# Reading the interface between a minibinder and an ESX-1 secretion-associated protein

The starting design is a 73-residue minibinder that lays its second and third helices against a helical face of an ESX-1 secretion-associated protein from Pseudonocardiaceae.

Target sequence, possibly one domain of the protein: MESDPHVGLARIADVTPRTSAELVSALTRLARMADEWSDVVRGLQEPTRRLVGSAAAASVSMAARRAEEAFLELEMTLGDAQAARRSLPLATPKGEDRRPVV

Starting binder: SNSANYSDEETAEIAAKFAEILLKIIAKNAGKSKKEIRKLIKQAWKKETANFPRSVKEVLAPVVLEIQDKYLD

The two are predicted to dock like this:
Amino acid sequence: MESDPHVGLARIADVTPRTSAELVSALTRLARMADEWSDVVRGLQEPTRRLVGSAAAASVSMAARRAEEAFLELEMTLGDAQAARRSLPLATPKGEDRRPVV
Amino acid sequence: SNSANYSDEETAEIAAKFAEILLKIIAKNAGKSKKEIRKLIKQAWKKETANFPRSVKEVLAPVVLEIQDKYLD
């Protein structure tokens, strides 16, 4: 169901990327989802502090931080994937064609 | 460069310059929400690290988190 907040993630999980372009697209979407998830969680920090207490709010802050760590890691992996798409194999001296390493 | 790695000293200098960029972003955008400033910082990270090898990016990623924690929490 399109209104289910988990639909976007389920669609990524249902399709195994077969090309570098599909992998770049999947990593881009996951990185954006991690960033958005982190923002949502961080928005709960002050209500949690007020309604529950400072220790619980610290746990919320840590959860948001861990999602930001996931975002940064996915962004680094995305950069690796983009670099692999642009990388050429070692040059062949006679024009023998080889697929670029992904 | 064709060098696979930056030296520790070069990486530390890159990290210090990157931290300065992030602090300028925070100062320049002090009137904006913390959420908006975090997005600007993440955009800066993508832009400034795009051409560095992963080993450097791995050192710079904690700089993002430390500066956000110190100045935006």
């Amino acid at each position: 169901m399109e209104s289910d907040p988990h639909v976007g993630l389920a669609r990524i999980a249902d399709v195994t990327p077969r090309t570098s372009a599909e992998l770049v697209s999947a990593l881009t979407r996951l990185a954006r989802m991690a960033d958005e998830w982190s923002d949502v969680v961080r928005g709960l920090q002050e209500p949690t502090r007020r309604l529950v207490g400072s220790a619980a709010a610290a746990s919320v802050s840590m959860a948001a931080r861990r999602a930001e760590e996931a975002f940064l890691e996915l962004e680094m992996t995305l950069g690796d994937a983009q670099a692999a798409r642009r990388s050429l194999p070692l040059a062949t001296p006679k024009g023998e064609d080889r697929r670029p390493v992904v | 460069s064709n060098s696979a790695n930056y030296s520790d000293e070069e990486t530390a200098e890159i990290a210090a310059k990157f931290a300065e960029i992030l602090l300028k972003i925070i100062a320049k955008n002090a009137g904006k929400s913390k959420k908006e400033i975090r997005k600007l910082i993440k955009q800066a990270w993508k832009k400034e690290t795009a051409n560095f090898p992963r080993s450097v990016k791995e050192v710079l990623a904690p700089v993002v988190l430390e500066i956000q924690d110190k100045y935006l929490d």

Every structure here is modeled, and every verdict on binding is a prediction drawn from scoring that model's interface, with nothing measured. Residues belong to the binder unless marked as the target's.

In the middle of the interface, W45 on helix 2 joins K57, E58, A61, V64 and L65 on helix 3 to cover a hydrophobic patch formed by target L72 and M76. Charged pairs surround it: K42 with target D35 and E68, K46 with target E75, R54 with target E73 and D80, D69 with target R65, and D73 with target R42. Each round modifies the baseline, meaning the best design so far.

## Around target M76

Round 1 makes the replacements W45L+R54H, and the result is far inferior by the score. W45 had spread its large ring over target L72, E75 and M76, while R54 held two acidic side chains. With both shortened, the model finds no reliable placement for the binder, and the blame cannot be divided from this round alone.

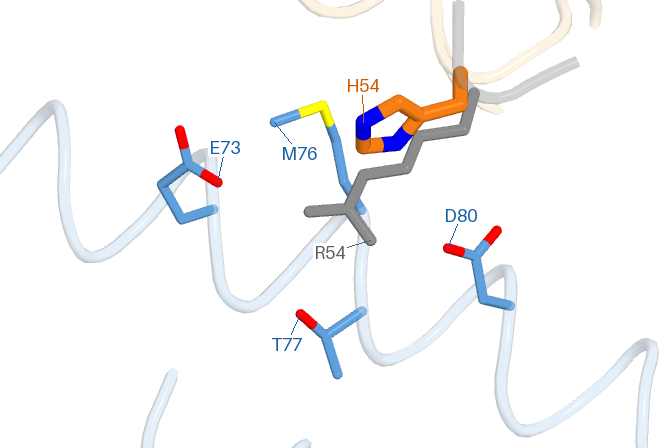
R54H from round 1 beside target E73, M76, T77 and D80, with the old side chain gray, the new one orange and target residues blue. Here and below, any dashes link polar atoms that lie close in one sampled model; a bond that most other predictions lack is treated as absent in the text.

Round 2 tries R54H alone, which is inferior to the baseline. Histidine touches target M76 and hydrogen-bonds to target D80, but it is short and mostly uncharged, and both salt bridges disappear. This milder decline suggests that W45L added to the damage in round 1.

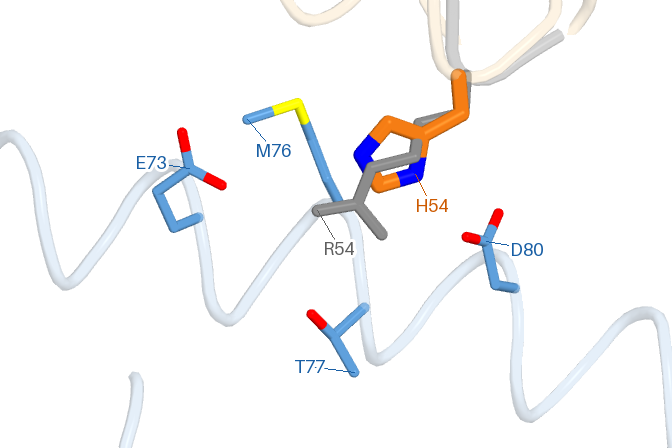
R54H near target E73, M76, T77 and D80.

In round 3, E58H on helix 3 also scores as inferior. Glutamate and histidine both rest against target M76, so the contacts do not explain the difference. The starting design remains the baseline.

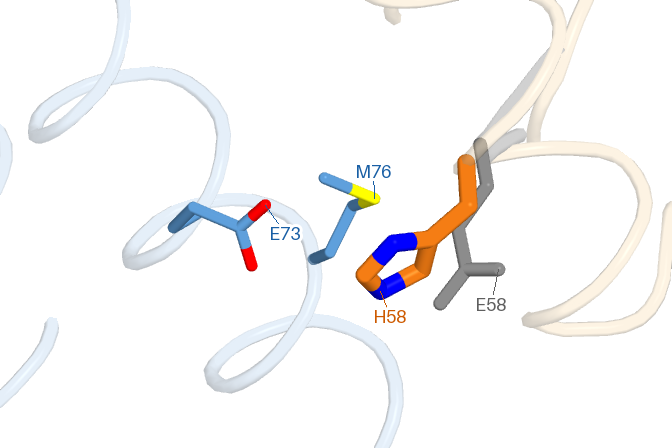
E58H with target E73 and M76.

## Across both contact helices

Round 4 combines K46R+Q68F, which is superior by the score and becomes the baseline. Arginine keeps lysine's salt bridge to target E75, while phenylalanine trades a hydrogen bond to target E68 for packing against it, as glutamate's nonpolar stem allows. Elsewhere, R38 gains a salt bridge to target D39, and E58 leaves target M76. Neither replacement can be credited separately.

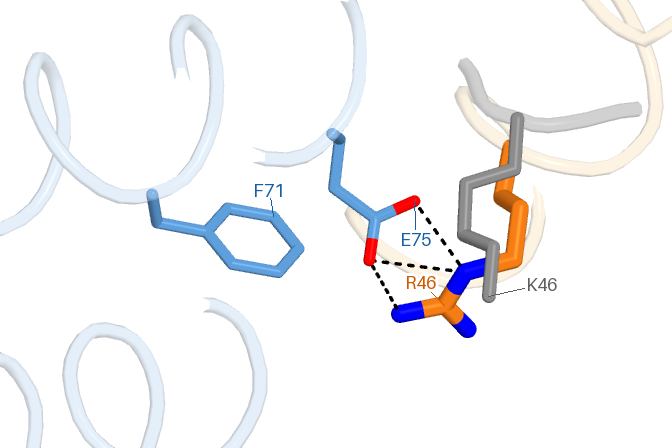
K46R next to target F71 and E75.

With W45R+L72D, round 5 is far inferior. W45 had covered the central patch, whereas binder L72, in the terminal loop, only grazed target R42. No dependable complex emerges. Putting a charge on the hydrophobic patch is a plausible cause, though the loop replacement may contribute.

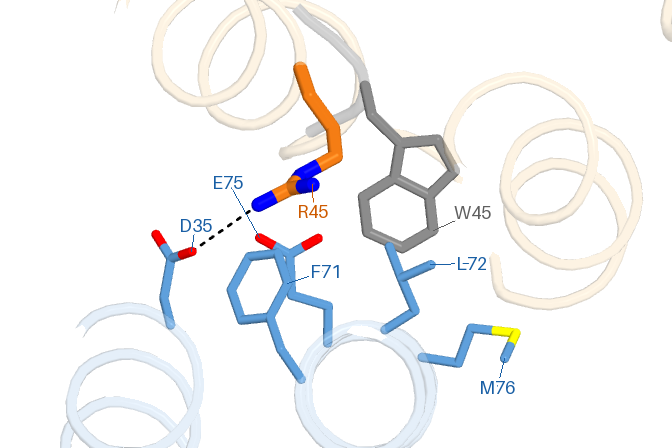
W45R among target D35, F71, L72, E75 and M76.

Round 6 introduces R38L+K57A, and the score rates it far inferior. The pair removes the charge that R38 offered target D39 and the long chain that K57 laid on target M76. The binder's position becomes uncertain, and either loss could be responsible.

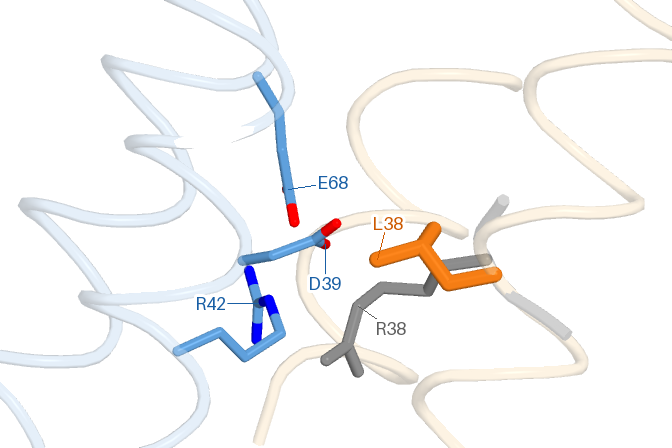
R38L near target D39, R42 and E68, with the variant laid onto the earlier design's pose.

R54H returns in round 7, now on the updated baseline, and is again inferior. Histidine touches and hydrogen-bonds to target D80, but no longer links it with target E73. Seeing this on two backgrounds suggests that arginine's reach and charge matter here.

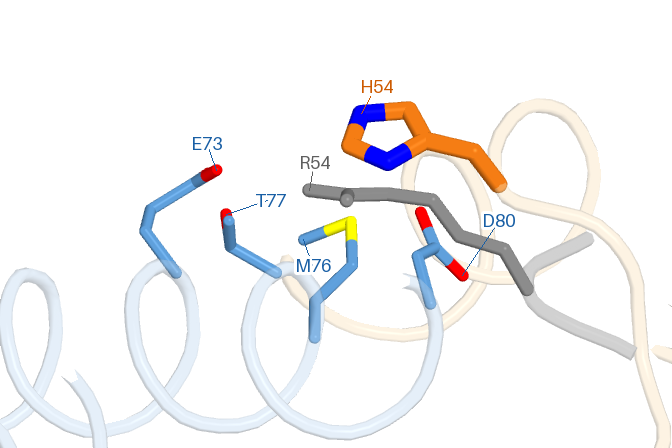
R54H from round 7 with target E73, M76, T77 and D80.

## The flank around target D39 and E68

Round 8 places K35L on helix 2 and proves superior by the score, so it joins K46R+Q68F in the baseline. Lysine touched only target D39, while leucine also lies against target R42. Removing a positive charge near that arginine may make the approach easier. The neighbors adjust too: R38 switches its salt bridge from target D39 to target E68, and K42 gains a hydrogen bond to the backbone of target D35. Meanwhile D73 loses target R42 and L65 loses target E69, so a predicted gain need not preserve every contact.

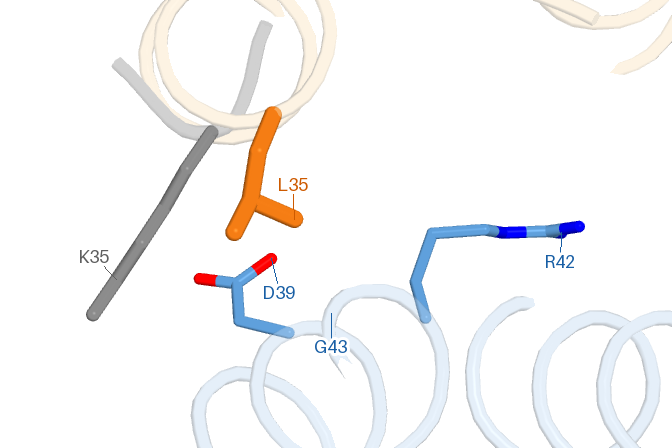
K35L beside target D39, R42 and G43.

F68G+D69W, in round 9, comes out far inferior. Glycine gives up the packing on target E68 and makes no lasting contact. Tryptophan abandons the salt bridge to target R65 and sits on target E68, F71 and L72, suggesting a shifted binder. Lost packing, lost charge pairing and glycine's tendency to loosen helices could all contribute.

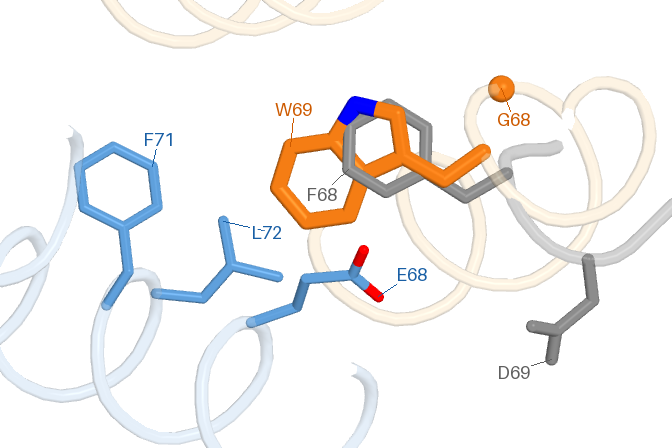
F68G+D69W with target E68, F71 and L72, the old binder laid onto the new pose.

Round 10 makes the single replacement K42T and is far inferior by the score. In the baseline, this lysine forms salt bridges with target D35 and D39, hydrogen-bonds to target S38 and the target D35 backbone, and leans on target F71. Threonine retains only the contact with target F71. The site appears to need a long stem that delivers a positive tip to the acidic cluster.

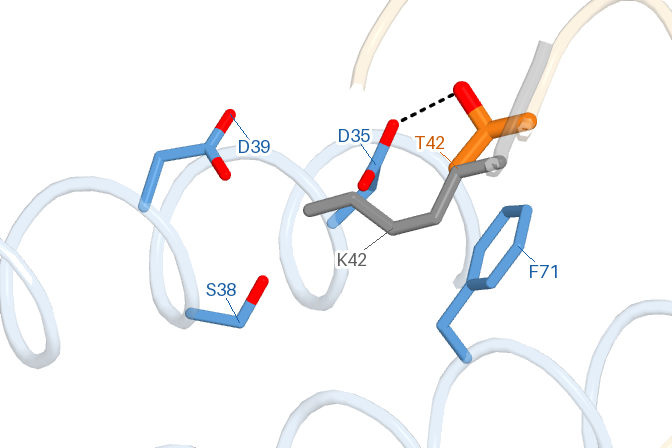
K42T among target D35, S38, D39 and F71.

## Along helix 3

Round 11 tests L65Y, which scores about level with the baseline and is not kept. Tyrosine preserves leucine's contacts with target R65 and L72 and adds target E69. Elsewhere, gains such as a salt bridge from K39 to target D35 may be offset by losses, including W45 leaving target M76 and A61 leaving target L72.

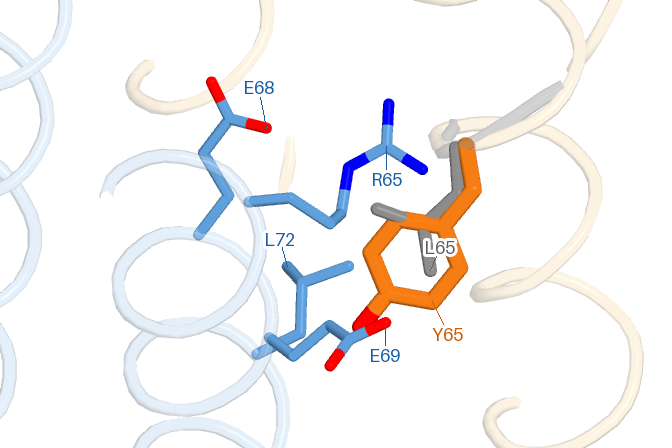
L65Y against target R65, E68, E69 and L72.

In round 12, F68I is inferior by the score. Isoleucine still meets target E68, but the contacts gained by L35, R38 and K42 in round 8 are undone. The flat aromatic ring may support a seating of the binder that the smaller, branched side chain does not.

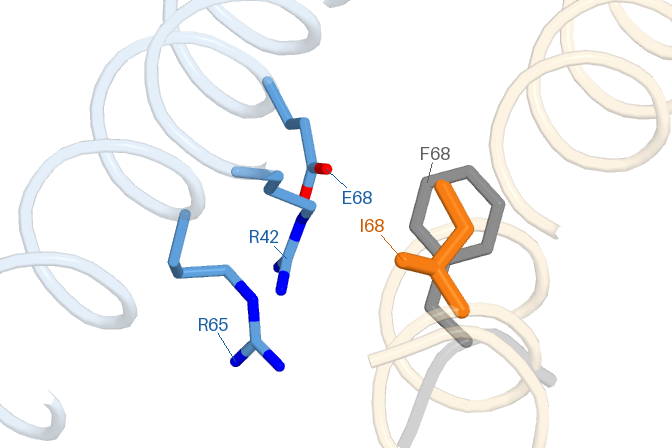
F68I near target R42, R65 and E68.

Round 13 brings R54Y, and the design is far inferior. Tyrosine lies against target M76 and D80, but forfeits the salt bridges to target E73 and D80. Bulk apparently cannot substitute for charge at this position.

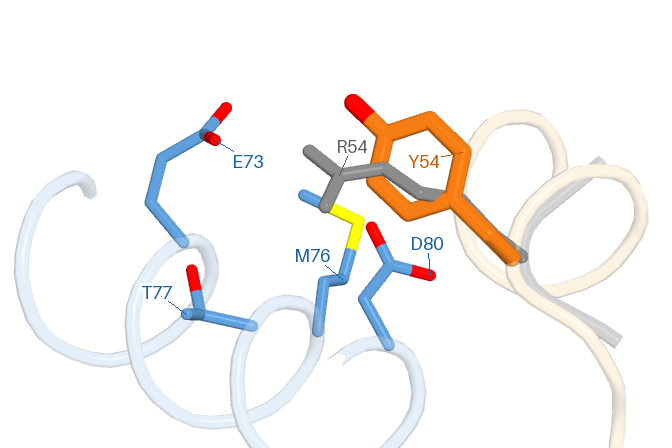
R54Y with target E73, M76, T77 and D80.

The score finds round 14's L65I inferior. Isoleucine keeps target R65 and L72 and even adds target E69, so the contacts offer no clear reason. One possibility is that branching next to the backbone suits this helix less well, since neither leucine nor the tolerated tyrosine branches there.

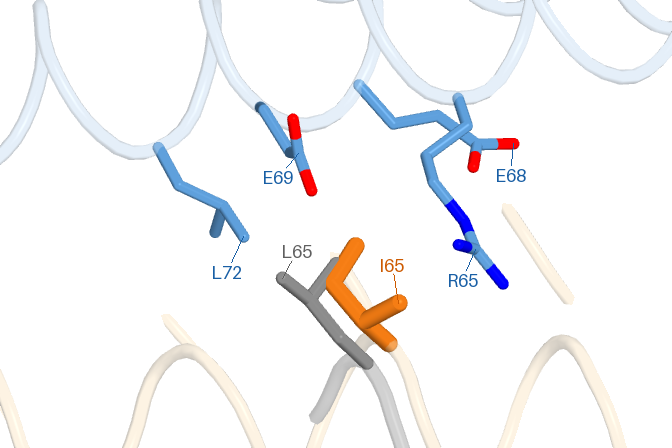
L65I beside target R65, E68, E69 and L72.

Round 15 pairs R54L+L65V and is far inferior to the baseline. L54 touches target M76 in place of arginine's salt bridges, and the shorter V65 keeps target R65 but loses target L72. Both changes echo earlier setbacks, though their shares cannot be separated.

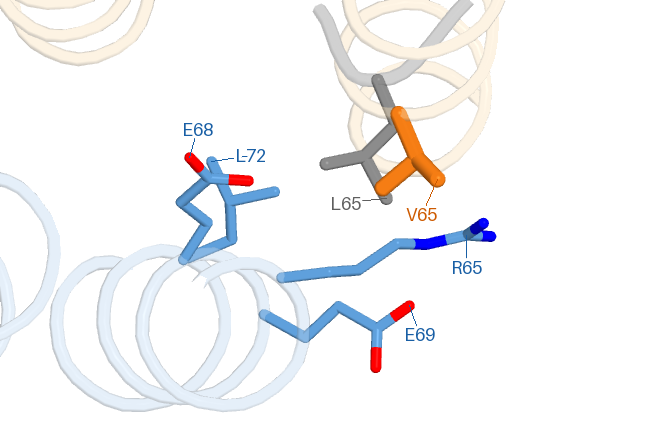
L65V with target R65, E68, E69 and L72.

## The target's acidic rim

K42M+R54N makes round 16 far inferior by the score. Methionine is roughly as long as lysine but cannot form salt bridges with target D35 and D39, and asparagine is a short, neutral partner for target E73 and D80. The model cannot place the binder confidently, which is consistent with losing charged anchors on both helices.

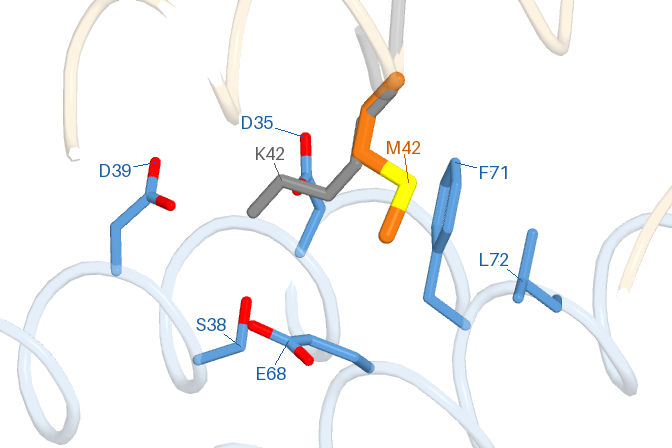
K42M among target D35, S38, D39, E68, F71 and L72.

Round 17 applies the reversion R46K, which is on a par with the baseline, so R46 stays. Arginine pairs with target D35 and E75 in this background, while lysine simply rests on target F71 and E75. Those salt bridges seem dispensable. This hints that Q68F mattered more in round 4, although the background has since changed.

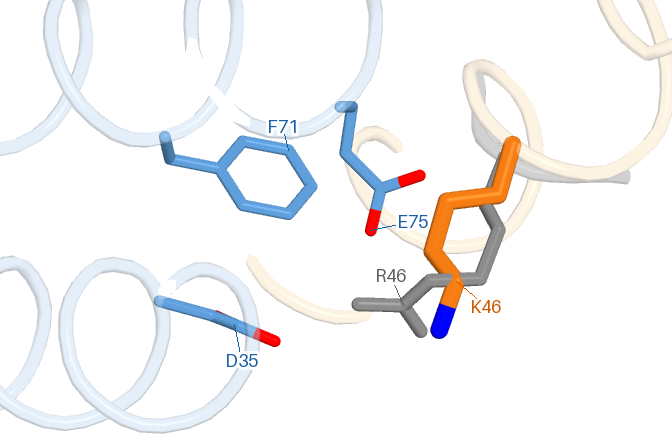
R46K near target D35, F71 and E75.

## What this target wants from a binder

The best design carries K35L+K46R+Q68F. It is far superior to the start by the score, and its interface is predicted with confidence.

Final binder: SNSANYSDEETAEIAAKFAEILLKIIAKNAGKSKLEIRKLIKQAWRKETANFPRSVKEVLAPVVLEIFDKYLD

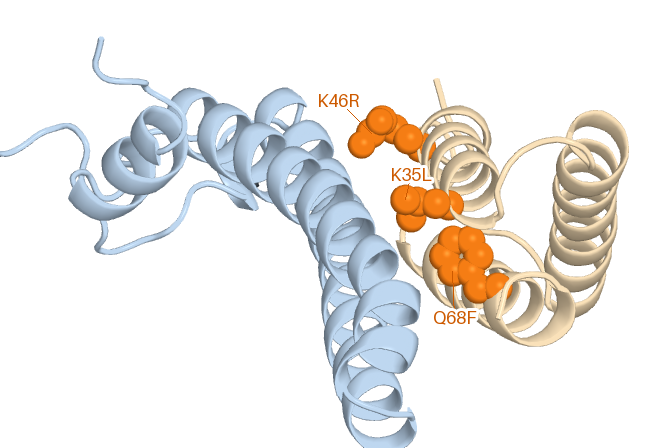
The whole final complex, with the target pale blue, the binder pale orange and the side chains that differ from the start as orange spheres.

The predictions favor a hydrophobic center held between long, positive side chains. W45 covers target F71, L72 and M76, with A61, V64 and L65 also on target L72, although tryptophan's role is inferred only from paired replacements. The clearest evidence supports lysine at 42, facing target D35 and D39, and arginine at 54, spanning target E73 and D80.

At the edges, the predictions prefer leucine to lysine at 35 and phenylalanine to isoleucine at 68. Position 46 accepts arginine or lysine, and position 65 accepts leucine or tyrosine.

They disfavor neutral replacements at 42 or 54, histidine at 58, and branching next to the backbone at 65. More tentatively, because these residues were replaced only in pairs, they favor keeping R38, K57 and the salt bridge from D69 to target R65.